# Designing a Nanobody Surface for a Sigma-70 Family Sigma Factor

The target was a sigma-70 family RNA polymerase sigma factor, and the chain used may be only one domain of it. Proteins of this family direct bacterial RNA polymerase to promoters. The binder was a nanobody, a single antibody domain that usually contacts its target through three loops, CDR1 to CDR3. Nothing described here was made or tested in a laboratory: structures and binding outcomes alike are computed predictions.

Target sequence: MYVIDNEQYTILKETAAKFIPAEDLDDLVHEVFLQLYESPEKLKKLIKNNNLKWYFIRTCKNNYYSKTSKYHYKYRRLHKEITFTNDLMRYNFVLKTEKIYFIKDSELINKLLEELYWYDRELFKLYVLGDNDGKSYTYSSLSKKTKISRMNIYITIKKVKKHIKNRLKEIRNGL

Starting nanobody sequence: QVQLQESGGGLVQAGGSLRLSCAASGNTDGINAMGWYRQAPGKEREFVAAIFILGLATYADSVKGRFTISRDNAKNTVYLQMNSLKPEDTAVYYCASGPPRYWGQGTQVTVSS

Predicted structure:
């Protein structure tokens, strides 16, 4: 229902940059926005009460400095320690955050992605696999390369993850 | 409401080249990506290439290194330069937009051996 526009996103990110090191900033901001969009009633109230900025900054600090936080395990420890050796590892790492269990077959992932509208598939593949130079993208860097807002990229990535989750469910139920 | 018009198809010998164009007209504001699909007789439509408004391009594995997609934003036109053509590239080539999704009517490319 409520969407945070690009101007508001930039202001929130710049404010968080005062407290969070640059190398962690994009992933942390990404995670906090994902948490907000998973709770749309909370987001609605925060926007209406003009409390979004304060909540966002507090949440970023809590996620960054807590050793038990979802951010700490997802990004700070695992992201910095993982070397991806193939596309299947990259897909599984990204899909794990949506509680999609390990996929053993890259042909299955590719088949499910081919069911999608090309725009959604290709944007997701760029996000997960990078471009021809092997460069990985964050939401921020992909937004700069495509002129698509970070929020629209998030929505697209979430849509693709949901498609994969639903199709895997159907396939397993048909077995 | 957007109209997409393909041009540049034709008959070419294997190893040859063609350049396809897709001109977009109408209310094109908000279209950030354009792409090409192809459909050979008796087969499903197959993704070929796409380009985002700032020039980032993606390609199907079957055409990487042979095809180049580009765009002229002033003309609202996307190009597909097809080099080293093979008989397997024979198909009707369709232009498509990203969201919102529009399709052109297609242009025939025939590659003779």
């Amino acid at each position: 229902m409520y969407v945070i526009d690009n101007e508001q996103y930039t202001i929130l990110k710049e404010t968080a940059a005062k407290f969070i090191p640059a190398e962690d900033l994009d992933d942390l901001v990404h995670e906090v926005f994902l948490q907000l969009y998973e709770s749309p009633e909370k987001l609605k109230k925060l926007i209406k009460n003009n409390n979004l900025k304060w909540y966002f900054i507090r949440t970023c600090k809590n996620n960054y400095y807590s050793k038990t936080s979802k951010y700490h395990y997802k990004y700070r420890r695992l992201h910095k320690e993982i070397t991806f050796t193939n596309d299947l590892m990259r897909y599984n790492f990204v899909l794990k955050t949506e509680k999609i269990y390990f996929i053993k077959d890259s042909e299955l992932i590719n088949k499910l992605l081919e069911e999608l509208y090309w725009y959604d598939r290709e944007l997701f593949k760029l996000y997960v696999l990078g471009d021809n130079d092997g460069k990985s993208y964050t939401y921020s860097s992909l937004s700069k390369k495509t002129k698509i807002s970070r929020m629209n990229i998030y929505i697209t990535i979430k849509k693709v993850k949901k498609h994969i989750k639903n199709r895997l469910k159907e396939i397993r139920n048909g077995l | 409401q957007v109209q997409l018009q393909e041009s540049g198809g034709g008959l070419v010998q294997a190893g040859g080249s063609l350049r396809l164009s897709c001109a977009a007209s109408g209310n094109t504001d908000g279209i950030n990506a354009m792409g090409w699909y192809r459909q050979a007789p008796g087969k499903e439509r197959e993704f070929v290439a796409a380009i985002f408004i700032l020039g980032l391009a993606t390609y199907a594995d079957s055409v990487k290194g042979r095809f180049t997609i580009s765009r002229d934003n002033a003309k609202n036109t996307v190009y597909l330069q097809m080099n080293s053509l093979k008989p397997e590239d024979t198909a009707v080539y369709y232009c498509a937009s990203g969201p919102p999704r529009y399709w052109g009517q297609g242009t025939q490319v025939t590659v003779s051996s």

Residues are numbered sequentially along each chain, not by an antibody scheme.

The modelled site on the target combined a greasy, aromatic patch with a charged rim. Tyr117, Trp118 and Tyr119 lay at its center, with Leu123 and Leu126 nearby. Glu122 offered a negative charge, while Lys145 and Lys147 supplied positive ones around Thr146 and Ile148.

In the starting model, the binder's Ala33, Tyr37, Phe47 and Ala50 covered the target's Trp118. Phe52 reached into the pocket formed by Tyr119, Leu123, Leu126, Thr146 and Ile148. Thr58 hydrogen-bonded to Glu122, and CDR3 lay against Tyr117 and Tyr119. This design was the first reference, the best design so far, against which each variant was compared.

## 1. T58Y

Binding verdict for T58Y in the binder: much worse, by prediction. The reference was unchanged. Thr58, in CDR2, had hydrogen-bonded to the target's Glu122 and rested against Leu126. With tyrosine there, the model could not place the complex reliably, so no new contacts can be read. The much larger side chain may not have fitted the space that threonine occupied.

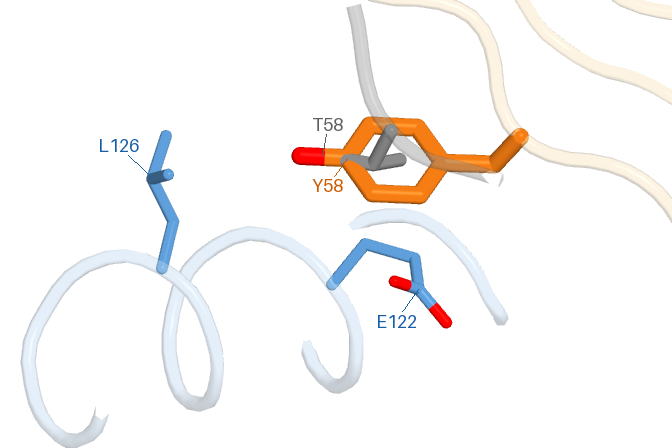
Close-up of T58Y, with the old side chain in gray, the new one in orange and the target's Glu122 and Leu126 in blue. Dashes in these pictures mark polar contacts in a single prediction; some don't hold up in repeat predictions, and the text doesn't count them.

## 2. G98F

With the G98F edit in place, the binder was predicted to bind the target more loosely, so the edit was dropped. Gly98, in CDR3, had only grazed the target's Tyr117, Trp118 and Tyr119. Phenylalanine made firm contact with all three, but neighboring Pro99 lost its packing against Tyr117 and Tyr119. The bulky ring probably gained its aromatic contacts at its neighbor's expense.

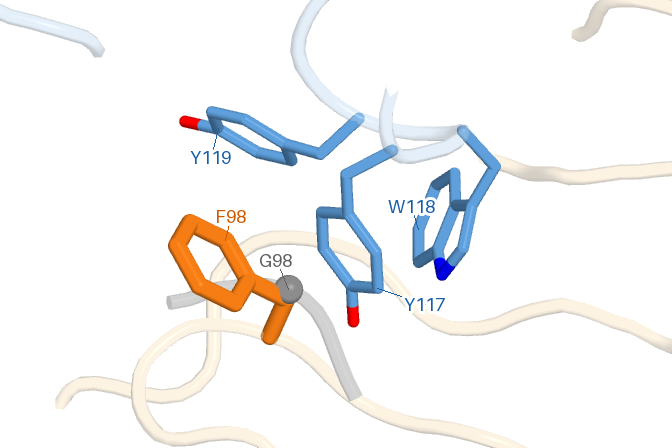
Close-up of G98F beside the target's Tyr117, Trp118 and Tyr119.

## 3. T58D

The predicted interface with T58D was likely far worse than that of the reference, which stayed in place. This edit returned to the CDR2 position whose threonine bonded to the target's Glu122 and touched Leu126. Again the model gave no dependable placement, so the new contacts are unknown. Aspartate is negatively charged, as is Glu122, and repulsion between them is a plausible reason.

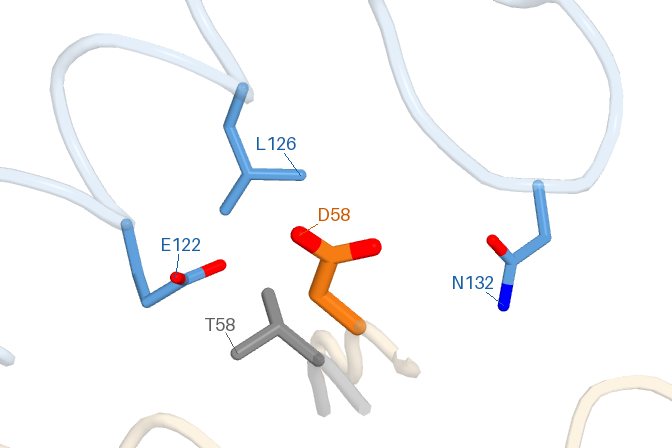
Close-up of T58D with the target's Glu122, Leu126 and Asn132.

## 4. P100D

The P100D variant was likely to bind the target more avidly than the reference, by prediction, and it became the new reference. Position 100 is in CDR3, yet neither proline nor aspartate held a steady contact with the target. The changes appeared elsewhere: the binder's Asn32 gained a hydrogen bond to Tyr119 and packing against Tyr119 and Ile148, while Pro99 lost its contact with Tyr117. The contacts do not show how the edit produced these shifts.

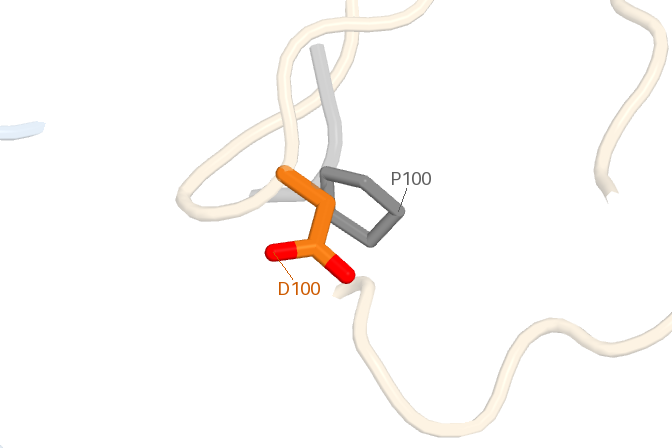
Close-up of P100D, where no target residue is close enough to be drawn.

## 5. A33I

A33I was predicted to render the binder much less potent than the reference, and it was not kept. Ala33, in CDR1, sat against the target's Trp118 and Tyr119, and isoleucine touched the same pair. Around it, however, Asn32 lost its hydrogen bond and packing to Tyr119, and Phe52 lost its contact with that tyrosine. A gained hydrogen bond from the backbone of Pro99 to Tyr117 did not compensate. The extra bulk probably crowded a close-fitting spot.

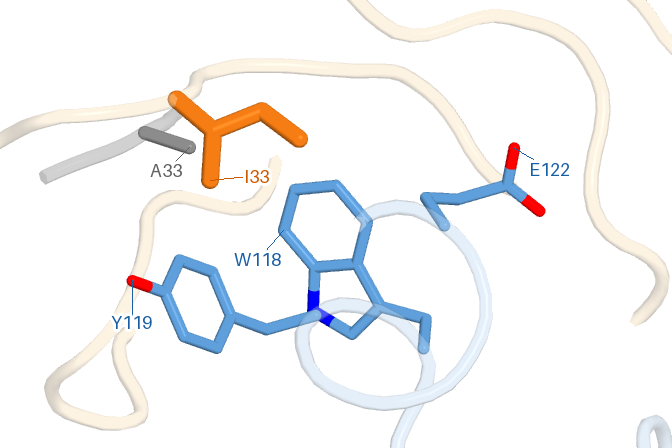
Close-up of A33I with the target's Trp118, Tyr119 and Glu122.

## 6. L56R

Binding verdict for L56R in the binder: worse, by prediction, leaving the reference as it was. Leu56, in CDR2, had packed against the target's Leu126 and Lys145. Arginine turned to Asp131 instead, and the binder's Trp103 lost its contact with Tyr117, although the backbone of Pro99 gained a hydrogen bond to that tyrosine. Giving up a greasy contact with Leu126 for a charged side chain likely cost more than the new neighbor returned.

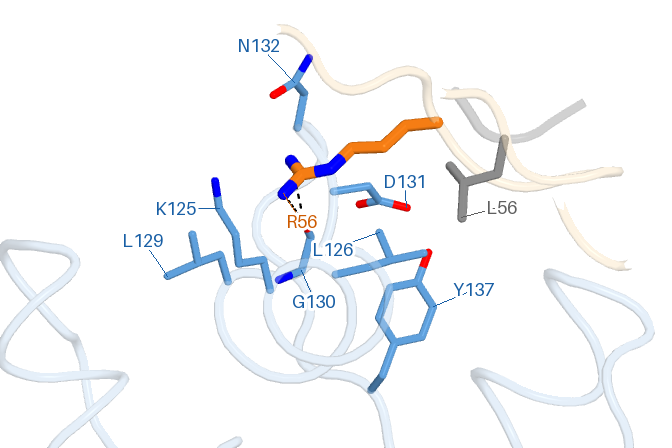
Close-up of L56R with the target's Lys125, Leu126, Leu129, Gly130, Asp131, Asn132 and Tyr137.

## 7. Y59L

With the Y59L edit in place, the binder was predicted to bind the target about as before, and the edit was not carried forward. Tyr59, at the end of CDR2, only brushed the target's Asn132, and leucine did the same. A side chain with so little contact probably had little to lose.

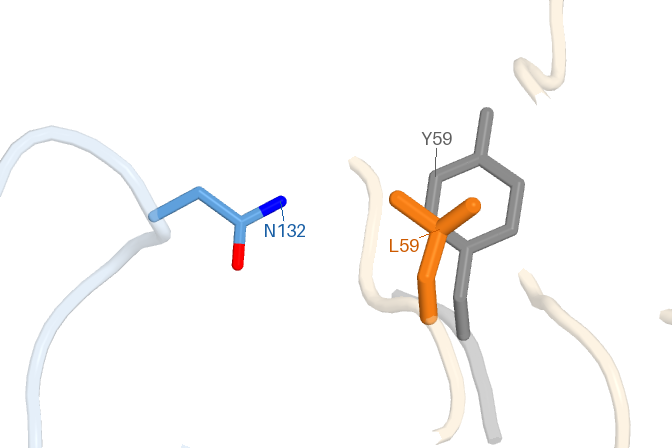
Close-up of Y59L beside the target's Asn132.

## 8. N32D

The predicted interface with N32D was likely equal to that of the reference, which was retained. Asn32, in CDR1, hydrogen-bonded to the target's Tyr119 and packed against Tyr119 and Ile148. Aspartate kept every one of these contacts. The two side chains are similar in size, and both can hydrogen-bond to a tyrosine, which fits the even result.

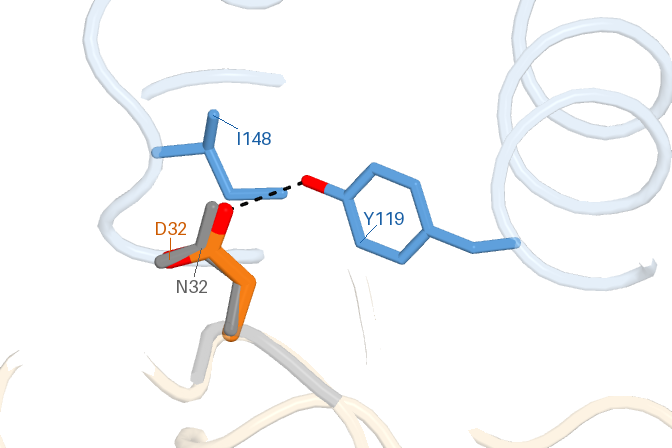
Close-up of N32D with the target's Tyr119 and Ile148.

## 9. S97N

The S97N variant was likely to bind the target less avidly than the reference, by prediction, and was set aside. Ser97, in CDR3, used its backbone to hydrogen-bond to the target's Tyr117, and asparagine preserved that bond. The losses lay nearby: Asn32 no longer packed against Tyr119, nor Trp103 against Tyr117. The larger side chain may have disturbed its surroundings.

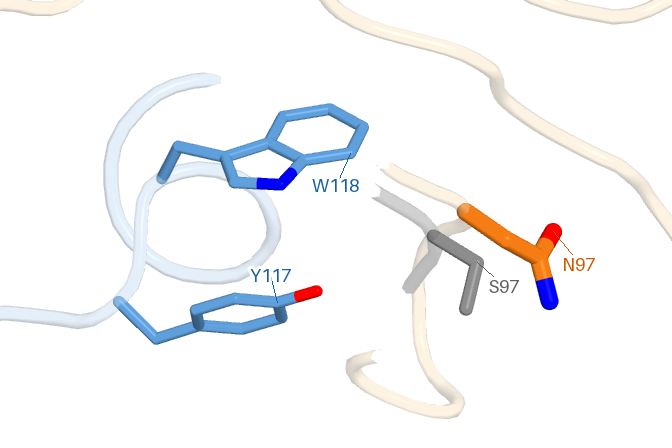
Close-up of S97N with the target's Tyr117 and Trp118.

## 10. P99I

P99I was predicted to render the binder much less potent than the reference, which did not change. Pro99, in CDR3, packed against the target's Tyr119, and isoleucine still did. Yet Asn32 lost both its hydrogen bond and its packing to Tyr119, and Trp103 came away from Tyr117. A new hydrogen bond from the backbone of Gly98 to Tyr117 did not offset this. Isoleucine is greasy too, so the loss probably reflects its different shape rather than its polarity.

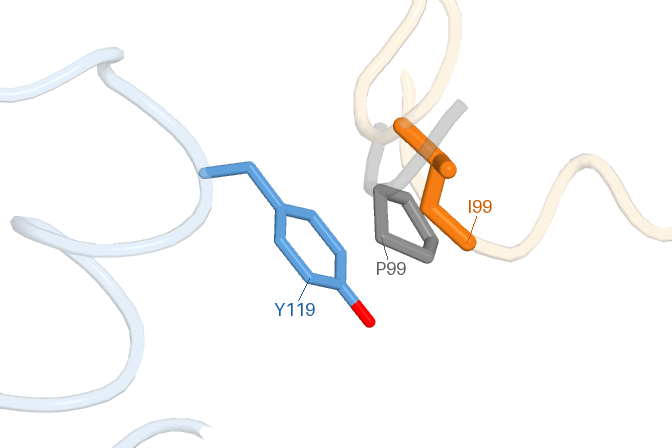
Close-up of P99I beside the target's Tyr119.

## 11. L54E

Binding verdict for L54E in the binder: steady, by prediction, and the reference kept its leucine. Leu54, in CDR2, lay against the target's Lys145, Thr146 and Lys147. Glutamate stayed beside both lysines and formed a salt bridge with Lys147, but lost its contact with Thr146. The favorable charge pairing may have roughly balanced the lost packing.

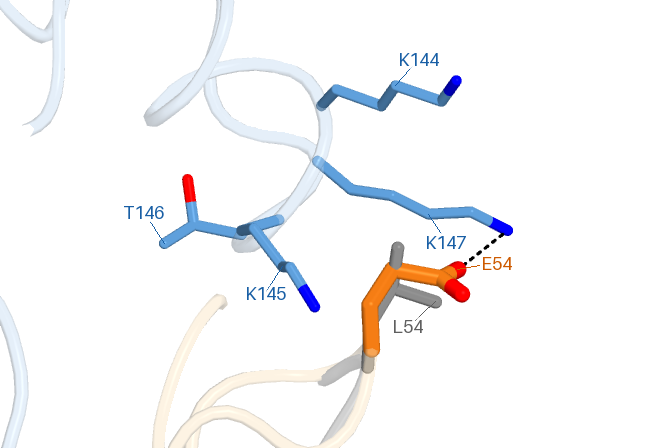
Close-up of L54E with the target's Lys144, Lys145, Thr146 and Lys147.

## 12. F52L

With the F52L edit in place, the binder was predicted to bind the target more loosely, so phenylalanine was retained. Phe52, in CDR2, had filled the pocket lined by the target's Tyr119, Leu123, Leu126, Thr146 and Ile148. Leucine merely skimmed Trp118. Thr58 also lost its hydrogen bond to Glu122 and its contact with Leu126, and Leu56 moved off Lys145. Leucine, though greasy, is smaller and lacks the aromatic ring, which probably left the pocket poorly filled.

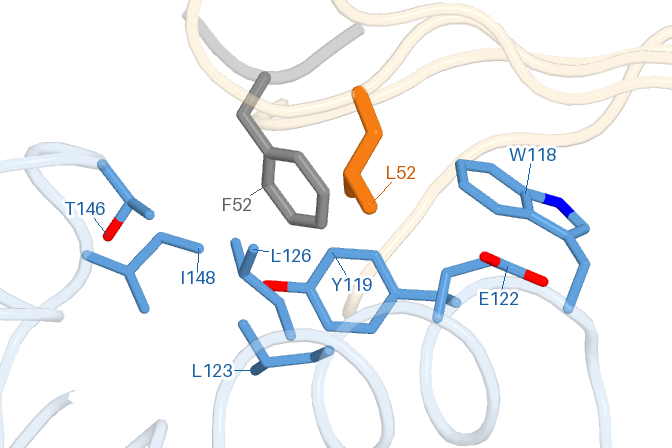
Close-up of F52L with the target's Trp118, Tyr119, Glu122, Leu123, Leu126, Thr146 and Ile148.

## 13. P99G

The predicted interface with P99G was likely worse than that of the reference, and the edit was rejected. Pro99 had packed against the target's Tyr119, which glycine scarcely reached, and Asn32 lost its packing there too. Elsewhere, the side chain of Tyr37 gained a hydrogen bond to the backbone of Trp118. Arg101 formed a salt bridge with Asp120 but also came near the like-charged Lys159. The missing side chain at position 99 is a likely contributor to the loss.

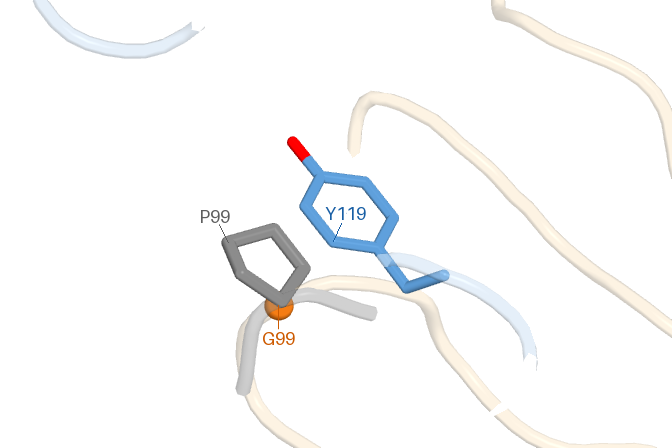
Close-up of P99G beside the target's Tyr119.

## 14. L54G

The L54G variant was likely to bind the target more avidly than the reference, by prediction, and it became the new reference, joining P100D. Leu54 had packed against the target's Lys145, Thr146 and Lys147. Glycine gave up that side-chain packing, but its backbone formed a hydrogen bond with the backbone of Thr146. Removing a greasy side chain from beside two charged lysines may have cost little, while the backbone bond offered a better match.

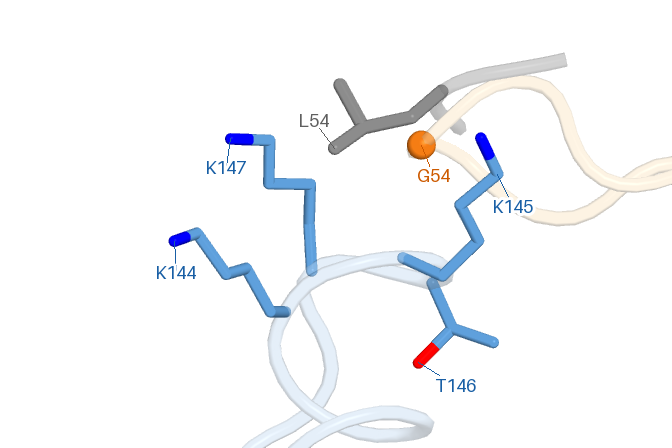
Close-up of L54G with the target's Lys144, Lys145, Thr146 and Lys147.

## 15. A33I

A33I, now made alongside Gly54, was predicted to render the binder much less potent than the reference, which again kept Ala33. Isoleucine still touched the target's Trp118 and Tyr119, but Asn32 lost its hydrogen bond and packing to Tyr119, and Phe52 lost its contact there. Gains by Tyr59 at Asn132 and by the backbone of Pro99 at Tyr117 did not make up for this. Crowding remains the likely explanation.

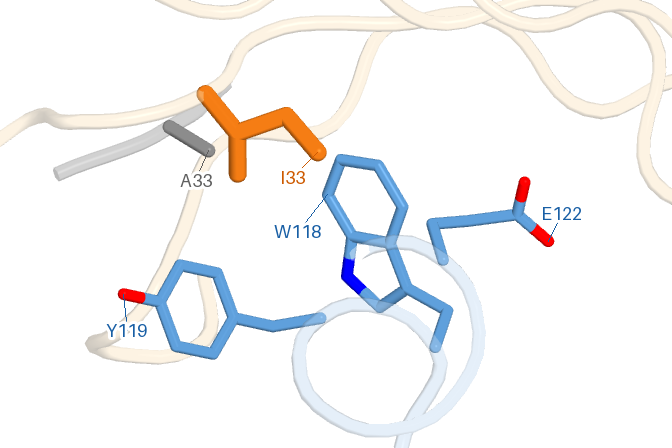
Close-up of A33I, made in the Gly54 background, with the target's Trp118, Tyr119 and Glu122.

## 16. F52V

Binding verdict for F52V in the binder: worse, by prediction, so the reference stood. Valine held on to the target's Thr146 and Ile148 but lost the contacts that Phe52 had made with Tyr119, Leu123 and Leu126. Its short side chain was probably too small to span the pocket.

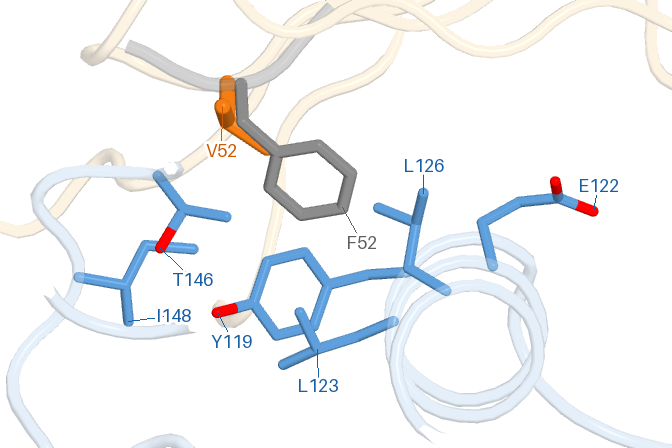
Close-up of F52V with the target's Tyr119, Glu122, Leu123, Leu126, Thr146 and Ile148.

## 17. G54F

With the G54F edit in place, the binder was predicted to bind the target more loosely, and Gly54 was kept. Phenylalanine packed against the target's Lys145 and Lys147, but the backbone hydrogen bond with Thr146 disappeared, and Ile53 lost its contact with Lys147. The large ring probably could not replace what the glycine backbone had provided.

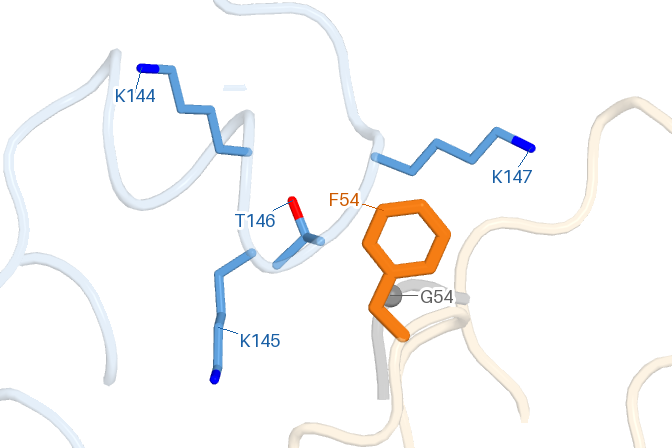
Close-up of G54F with the target's Lys144, Lys145, Thr146 and Lys147.

## The final design

The best design overall carried two edits, P100D and L54G. It was predicted to bind far better than the starting nanobody, and its modelled interface was held with moderate confidence.

Final nanobody sequence: QVQLQESGGGLVQAGGSLRLSCAASGNTDGINAMGWYRQAPGKEREFVAAIFIGGLATYADSVKGRFTISRDNAKNTVYLQMNSLKPEDTAVYYCASGPDRYWGQGTQVTVSS

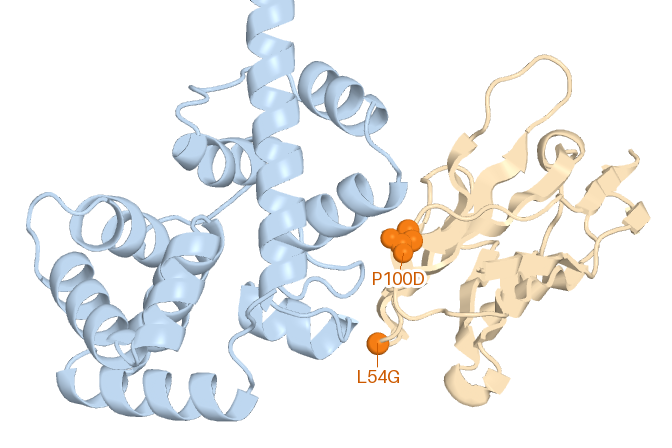
The whole final complex, with the target in pale blue, the binder in pale orange and the side chains that differ from the start as orange spheres.

## What this target wants from a binder

The predictions favor a large aromatic residue at position 52, where phenylalanine filled the pocket between Tyr119, Leu126 and Ile148 better than leucine or valine. They favor small residues near the target's aromatic patch: alanine at 33, glycine at 98 and serine at 97. Proline suited position 99 better than either isoleucine or glycine.

At position 58, threonine met Glu122 and Leu126; a bulky or negatively charged replacement is best avoided. Position 56 favored greasy leucine over charged arginine. At position 32, asparagine and aspartate both served Tyr119 equally well, and position 59 tolerated either tyrosine or leucine.

Beside the lysines, position 54 favored glycine, whose backbone met Thr146. Glutamate there only matched leucine, despite its salt bridge, and phenylalanine was worse than glycine. Aspartate at 100 was favored over proline, but for reasons the contacts leave open. The broader lesson is that added contacts did not guarantee a better prediction: preserving the surrounding fit appeared to matter as much.